User: A tyrosine sits among helical residues at a site on the Asp23/Gls24 family envelope stress response protein of [Eubacterium] infirmum, the target of this nanobody.

Target: MSNESKHGDVHLSNDFIAICIASCVRTIEGVVDFDDSLPQNLSINMLRREAKASRGVKLYRKNDCLGIDLYIIVSYGVQIPQLAWHIQRTVKTYVKEIIGINTEEINVHVQGVRILGENL

Starting nanobody: QVQLQESGGGLVQAGGSLRLSCAASGSIFVVFDMGWYRQAPGKEREFVATIGIDGYARYADSVKGRFTISRDNAKNTVYLQMNSLKPEDTAVYYCAVKALSRSNIAEPLDYWGQGTQVTVSS

Here is the predicted structure of the unmutated complex.
Amino acid sequence: MSNESKHGDVHLSNDFIAICIASCVRTIEGVVDFDDSLPQNLSINMLRREAKASRGVKLYRKNDCLGIDLYIIVSYGVQIPQLAWHIQRTVKTYVKEIIGINTEEINVHVQGVRILGENL
Amino acid sequence: QVQLQESGGGLVQAGGSLRLSCAASGSIFVVFDMGWYRQAPGKEREFVATIGIDGYARYADSVKGRFTISRDNAKNTVYLQMNSLKPEDTAVYYCAVKALSRSNIAEPLDYWGQGTQVTVSS
Repeated sequence: MSNESKHGDVHLSNDFIAICIASCVRTIEGVVDFDDSLPQNLSINMLRREAKASRGVKLYRKNDCLGIDLYIIVSYGVQIPQLAWHIQRTVKTYVKEIIGINTEEINVHVQGVRILGENL
Repeated sequence: QVQLQESGGGLVQAGGSLRLSCAASGSIFVVFDMGWYRQAPGKEREFVATIGIDGYARYADSVKGRFTISRDNAKNTVYLQMNSLKPEDTAVYYCAVKALSRSNIAEPLDYWGQGTQVTVSS
């Protein structure tokens, strides 16, 4: 699936794009982490730590644009619709400005909730 | 490695204005959140303002309407325009960012500046 970018000048593979997206999402307040019960995103060209780092991010193509599924665990008490909107905006901006790819869909799948403050 | 350099602090009379700048440099892949915090003598460091990569800004209640945060993504620089300054705004102002270094694009880290003094006299 590498080299599926439109316009031909993006040098990052889909695997590395998934790592970049995962790193972005983990910076967002209210997101605890990705659902680590999901299979790793393994490929021939991906290091093991990169496969773990991208777990919970699935990429697909729709109408010549990038589609993104995100499977996350959120903090208890967050307003999920507002968080999801913020995630979508942030990821869309990051992917467009840093990677140079337009996104069609960014689907946020909330897989669970964790009580705030216990892990620091 | 990422380094932050604040500038623009100083002494100003109450009611005056200052503009702080903070540039991130070094081995940067991307800067996500950028923000400002402050610490007055004998007090804990407190949140002032933050701005995301998408330009969405948030402010502490004590500064809303007087301070404006902005960023230039091409320069990895964040600004804080501080208007209608009060003696209570006197503090060391710290820049902070959450960023990915080029050496590890999988792990965002928090980086802090050395701080710049803002003093507001009566």

What are the mutants judged on?

Advisor: Every structure and outcome here reflects a computed prediction of the interface rather than a laboratory measurement. Each mutant is compared with the running best, initially the starting nanobody.

User: What does D33H do in CDR1?

Advisor: D33H is expected to enhance affinity and becomes the running best. Asp33 only grazes target Thr27, whereas histidine rests against it and hydrogen-bonds to its side chain and backbone, which probably explains the gain. Binder Phe29 also picks up target Tyr94, and binder Asp54 adds a backbone hydrogen bond with target Arg89.

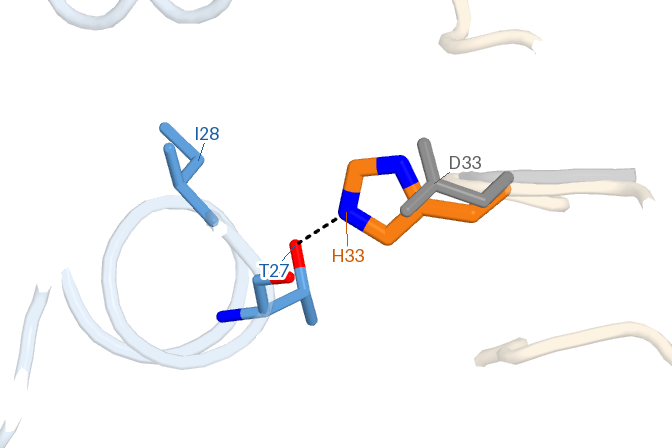
D33H beside target Thr27 and Ile28, with the old side chain gray, the new one orange and target residues blue. Dashes in these pictures mark polar contacts in a single prediction; the description keeps to bonds found in a majority of the models.

User: And I53Q, in CDR2?

Advisor: I53Q is expected to reduce affinity sharply. Ile53 lies against target Tyr94, and with glutamine no reliable binding arrangement emerges. A polar amide may be a poor substitute for hydrocarbon beside that ring.

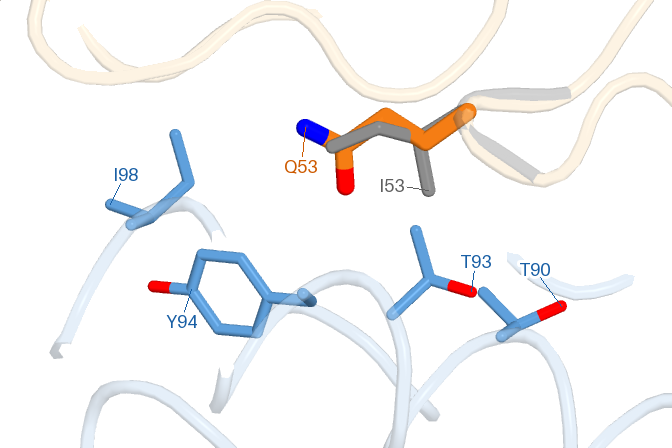
I53Q laid onto the earlier design's pose, with target Thr90, Thr93, Tyr94 and Ile98.

User: How does A106S fare in CDR3?

Advisor: Predicted affinity is essentially unchanged, so alanine stays. Both residues make a backbone hydrogen bond with target Ser23, which suggests the added hydroxyl contributes little.

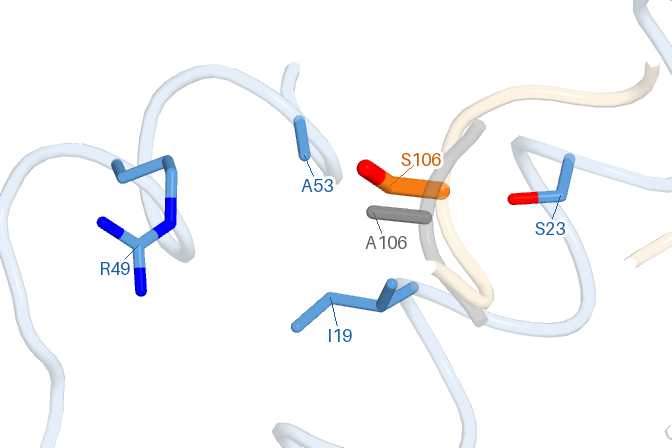
A106S with target Ile19, Ser23, Arg49 and Ala53.

User: What about F32N, in CDR1?

Advisor: This swap is expected to reduce affinity greatly. Phe32 covers target Ser23, Cys24, Thr27 and Tyr94, while the asparagine mutant cannot be placed with confidence. A small polar group probably cannot replace that nonpolar packing.

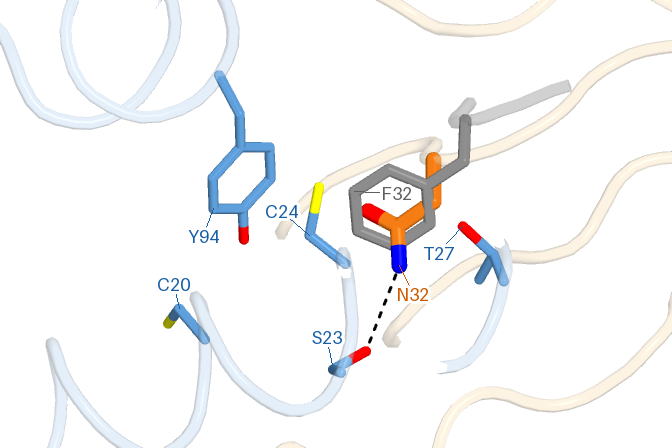
F32N among target Cys20, Ser23, Cys24, Thr27 and Tyr94.

User: What happens with P108D?

Advisor: A large drop in affinity is expected. Pro108 in CDR3 sits against target Ser23 and Thr27, and aspartate leaves the complex uncertain. It may both loosen the loop and put a charge where the ring fits.

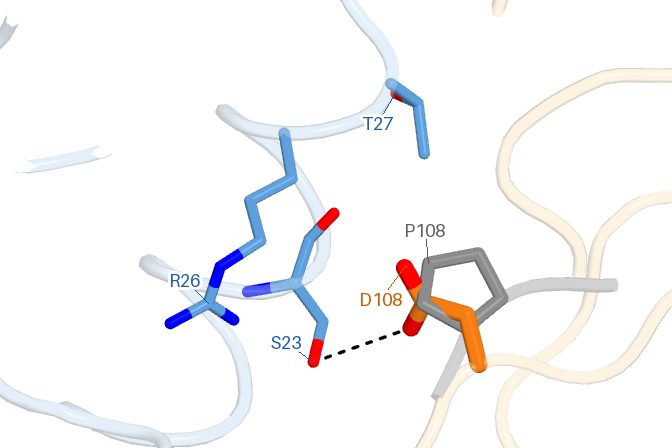
P108D near target Ser23, Arg26 and Thr27.

User: And F32Y?

Advisor: F32Y is expected to reduce affinity severely. The ring is retained, yet phenylalanine's contacts give way to an unresolved binding mode. The patch around target Cys24 may have no room or partner for the extra hydroxyl.

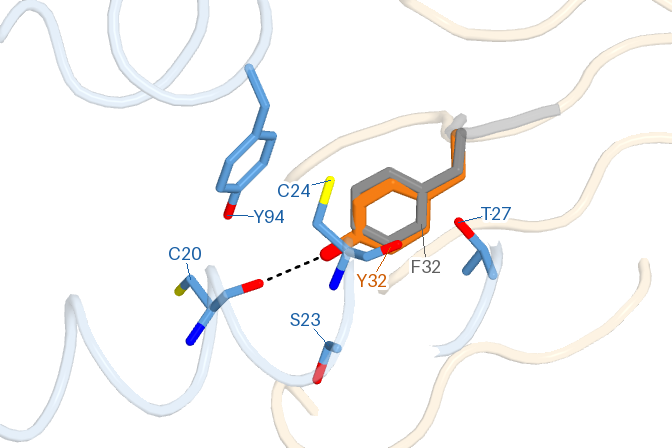
F32Y with target Cys20, Ser23, Cys24, Thr27 and Tyr94.

User: How about F32K?

Advisor: Lysine is expected to reduce affinity steeply. No dependable pose replaces the one in which Phe32 meets target Cys24 and its neighbours, plausibly because burying a charge there is costly.

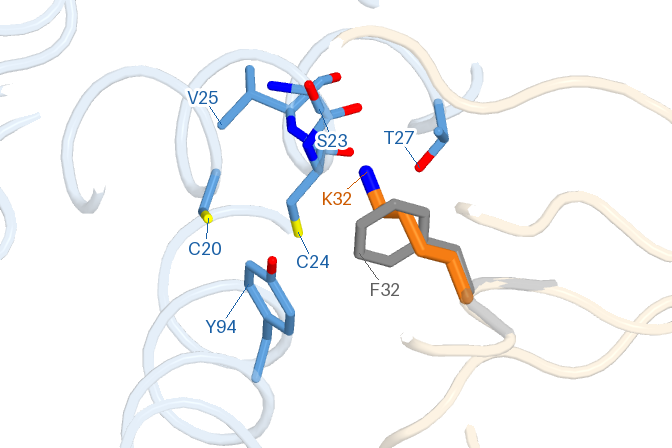
F32K laid onto the earlier design's pose, with target Cys20, Ser23, Cys24, Val25, Thr27 and Tyr94.

User: What does R58N do in CDR2?

Advisor: Affinity is expected to hold about level, and arginine stays. Arg58 forms a salt bridge with target Glu29, whereas asparagine makes no lasting contact. The bridge seems to add little, perhaps because water competes for both charges.

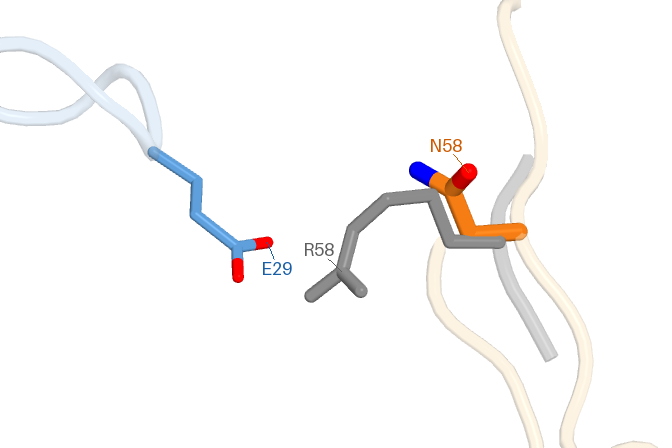
R58N beside target Glu29.

User: And Y56K, in the same loop?

Advisor: Y56K is expected to reduce affinity. Tyr56 leans on target His86, but lysine only brushes that residue and target Arg89. Binder Asp54 also loses its backbone hydrogen bond with Arg89 and its contact with target Thr90, and binder Phe29 leaves target Tyr94. The flat ring may help seat the loop.

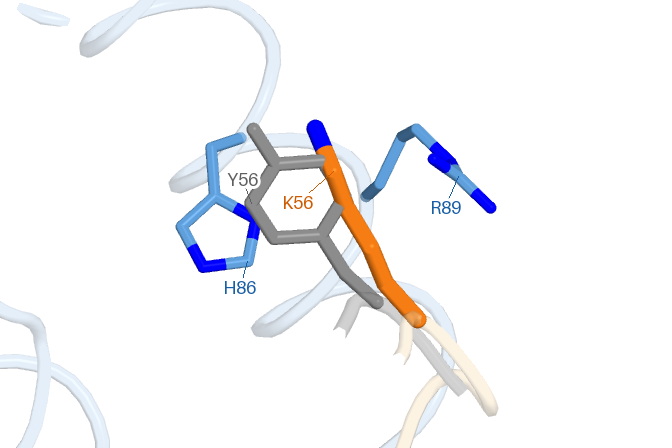
Y56K near target His86 and Arg89.

User: What comes of D54S?

Advisor: It is expected to reduce affinity heavily. Asp54 in CDR2 lies against target Arg89 and Thr90, holding the arginine through a salt bridge and a backbone hydrogen bond. Serine yields no convincing complex, which suggests the charge pairing matters.

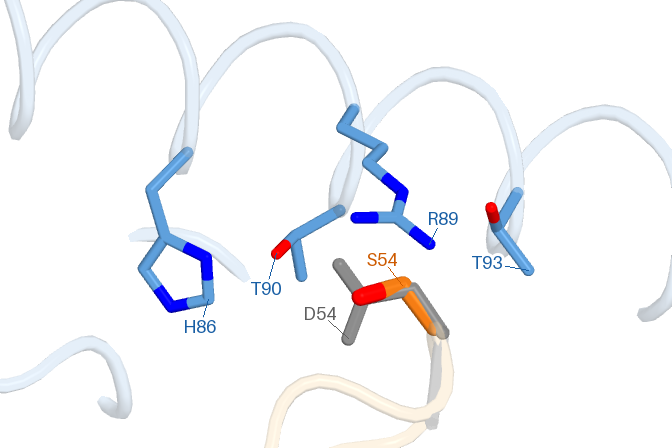
D54S with target His86, Arg89, Thr90 and Thr93.

User: How does I53V compare?

Advisor: Expected affinity falls a long way. Isoleucine reaches target Tyr94, while the valine mutant has no well-defined placement. Valine is also nonpolar but one carbon smaller, so this position appears to need the shape as well as the chemistry.

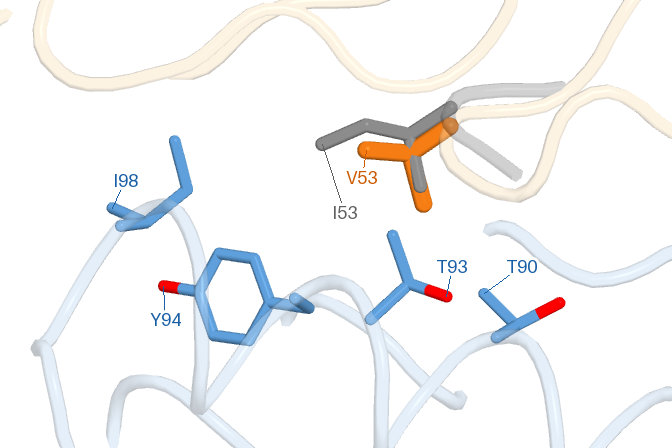
I53V with target Thr90, Thr93, Tyr94 and Ile98.

User: And F32P?

Advisor: Proline is expected to reduce affinity. It keeps target Thr27 but gives up Ser23, Cys24 and Tyr94, and binder Phe29 also loses Tyr94. Being nonpolar may make it less disruptive than the polar replacements, though its compact ring covers little of the patch.

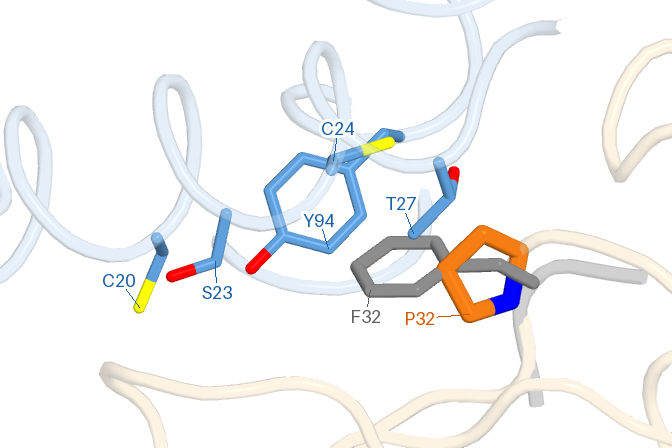
F32P among target Cys20, Ser23, Cys24, Thr27 and Tyr94.

User: What about D54A?

Advisor: D54A is expected to reduce affinity drastically. Alanine cannot form the salt bridge with target Arg89, and no trustworthy pose results. Together with serine, this points to the carboxylate as the important feature.

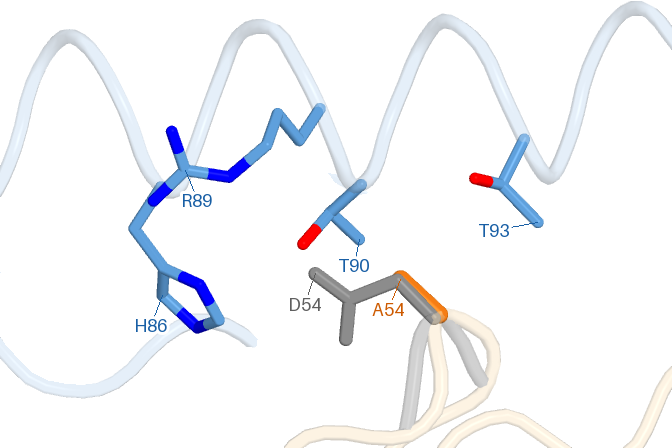
D54A near target His86, Arg89, Thr90 and Thr93.

User: What does V30S do in CDR1?

Advisor: This swap is expected to enhance affinity, and it joins D33H in the running best. Serine keeps valine's contacts with target Tyr94 and Ile98 and adds a hydrogen bond to the tyrosine, the likely source of the gain. That comes despite binder Phe29 losing Tyr94 and binder His33 losing its hydrogen bonds to target Thr27.

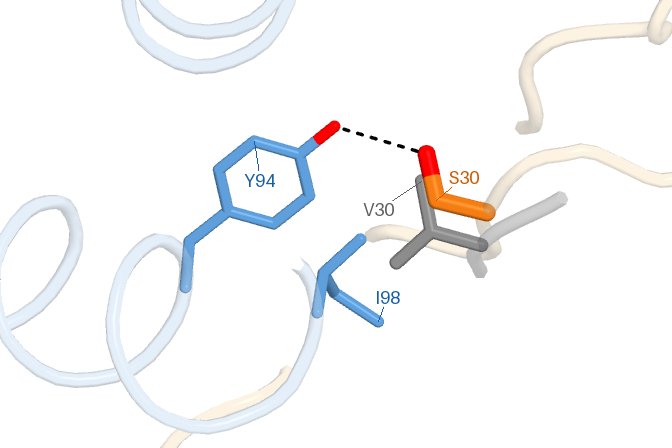
V30S beside target Tyr94 and Ile98.

User: And I105W, in CDR3?

Advisor: I105W is expected to reduce affinity greatly. Tryptophan still touches target Phe16 and Ile19, but isoleucine's backbone hydrogen bond with target Ser23 disappears, and binder Ser30 loses target Ile98. The bulky ring may displace the loop. Binder His33 regains a bond to the target Thr27 backbone and binder Tyr56 meets target His86, evidently without compensating.

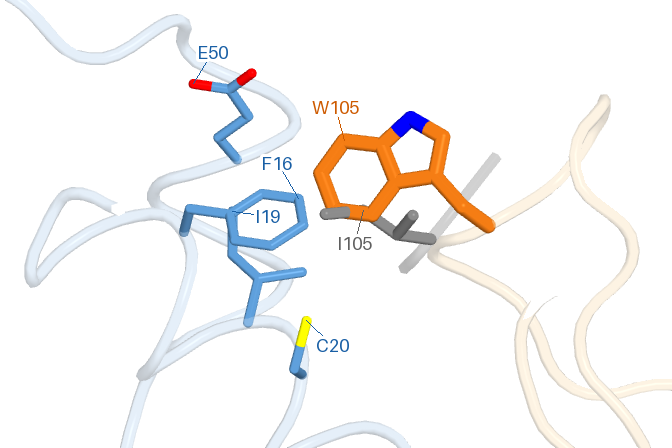
I105W with target Phe16, Ile19, Cys20 and Glu50.

User: How does F29H fare?

Advisor: Little change in affinity is expected, and phenylalanine stays. Phe29 in CDR1 touches target Phe16, Cys20 and Ile98, while histidine keeps only Phe16, and binder Ser30 loses Ile98 too. The contacts do not explain why this costs so little.

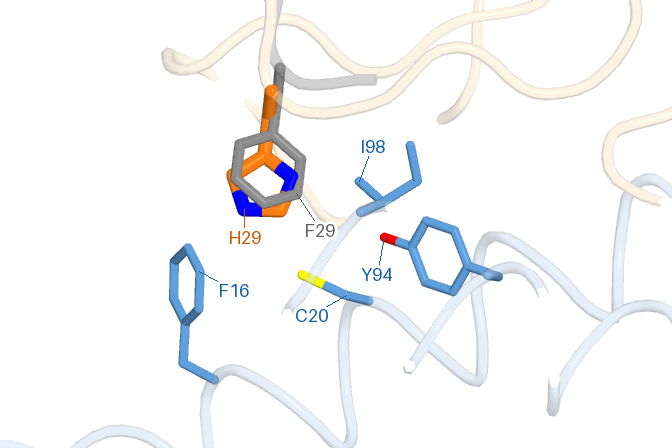
F29H with target Phe16, Cys20, Tyr94 and Ile98.

User: What about F32I?

Advisor: F32I is expected to enhance affinity and is carried forward. Isoleucine keeps target Cys24 and Thr27 while letting go of Ser23 and Tyr94. Next door, binder His33 recovers its packing and its side-chain and backbone hydrogen bonds with Thr27. A smaller, branched hydrocarbon may fill the patch while letting the histidine settle.

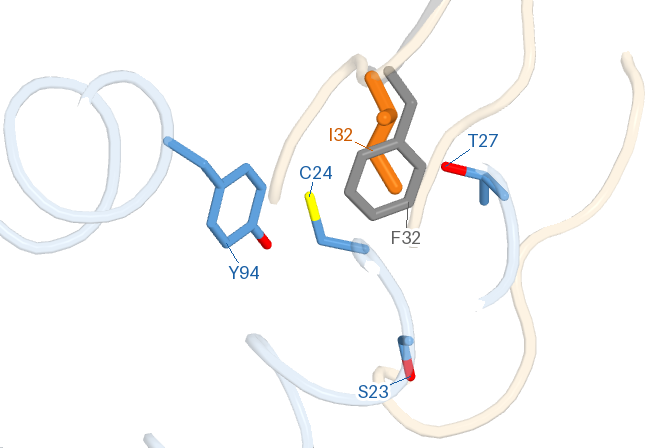
F32I among target Ser23, Cys24, Thr27 and Tyr94.

User: Which design is best overall?

Advisor: V30S+F32I+D33H, which is expected to enhance affinity greatly over the start, although its modelled interface is only moderately confident.

Final nanobody: QVQLQESGGGLVQAGGSLRLSCAASGSIFSVIHMGWYRQAPGKEREFVATIGIDGYARYADSVKGRFTISRDNAKNTVYLQMNSLKPEDTAVYYCAVKALSRSNIAEPLDYWGQGTQVTVSS

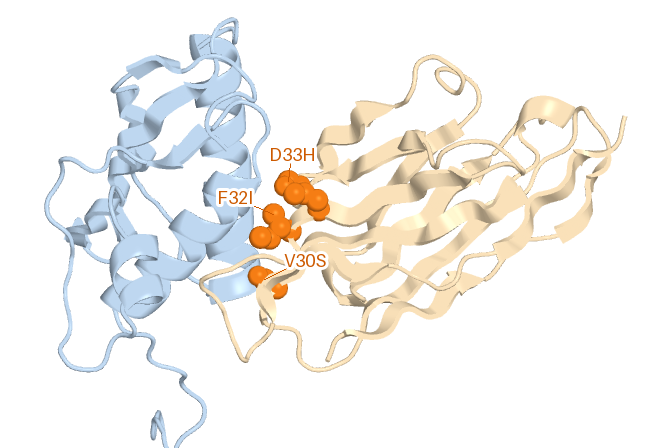
The whole final complex, target pale blue and binder pale orange, with the side chains of V30S+F32I+D33H as orange spheres.

User: So what does this target want from a binder?

Advisor: In CDR1, the predictions favor a nonpolar residue flanked by hydrogen-bonding ones: Ile32 against target Cys24 and Thr27, Ser30 bonding to target Tyr94, and His33 bonding to Thr27. In CDR2, they favor Ile53 on Tyr94, acidic Asp54 paired with target Arg89, and tyrosine over lysine at 56. In CDR3, they favor Ile105 on target Phe16 and Ile19, Pro108 on target Ser23 and Thr27, and intact backbone hydrogen bonds with Ser23.

Binder positions 29, 58 and 106 tolerate the swaps tried. The predictions argue against polar or charged groups or proline at 32, a shorter or polar residue at 53, losing the acid at 54, tryptophan's bulk at 105 and aspartate at 108.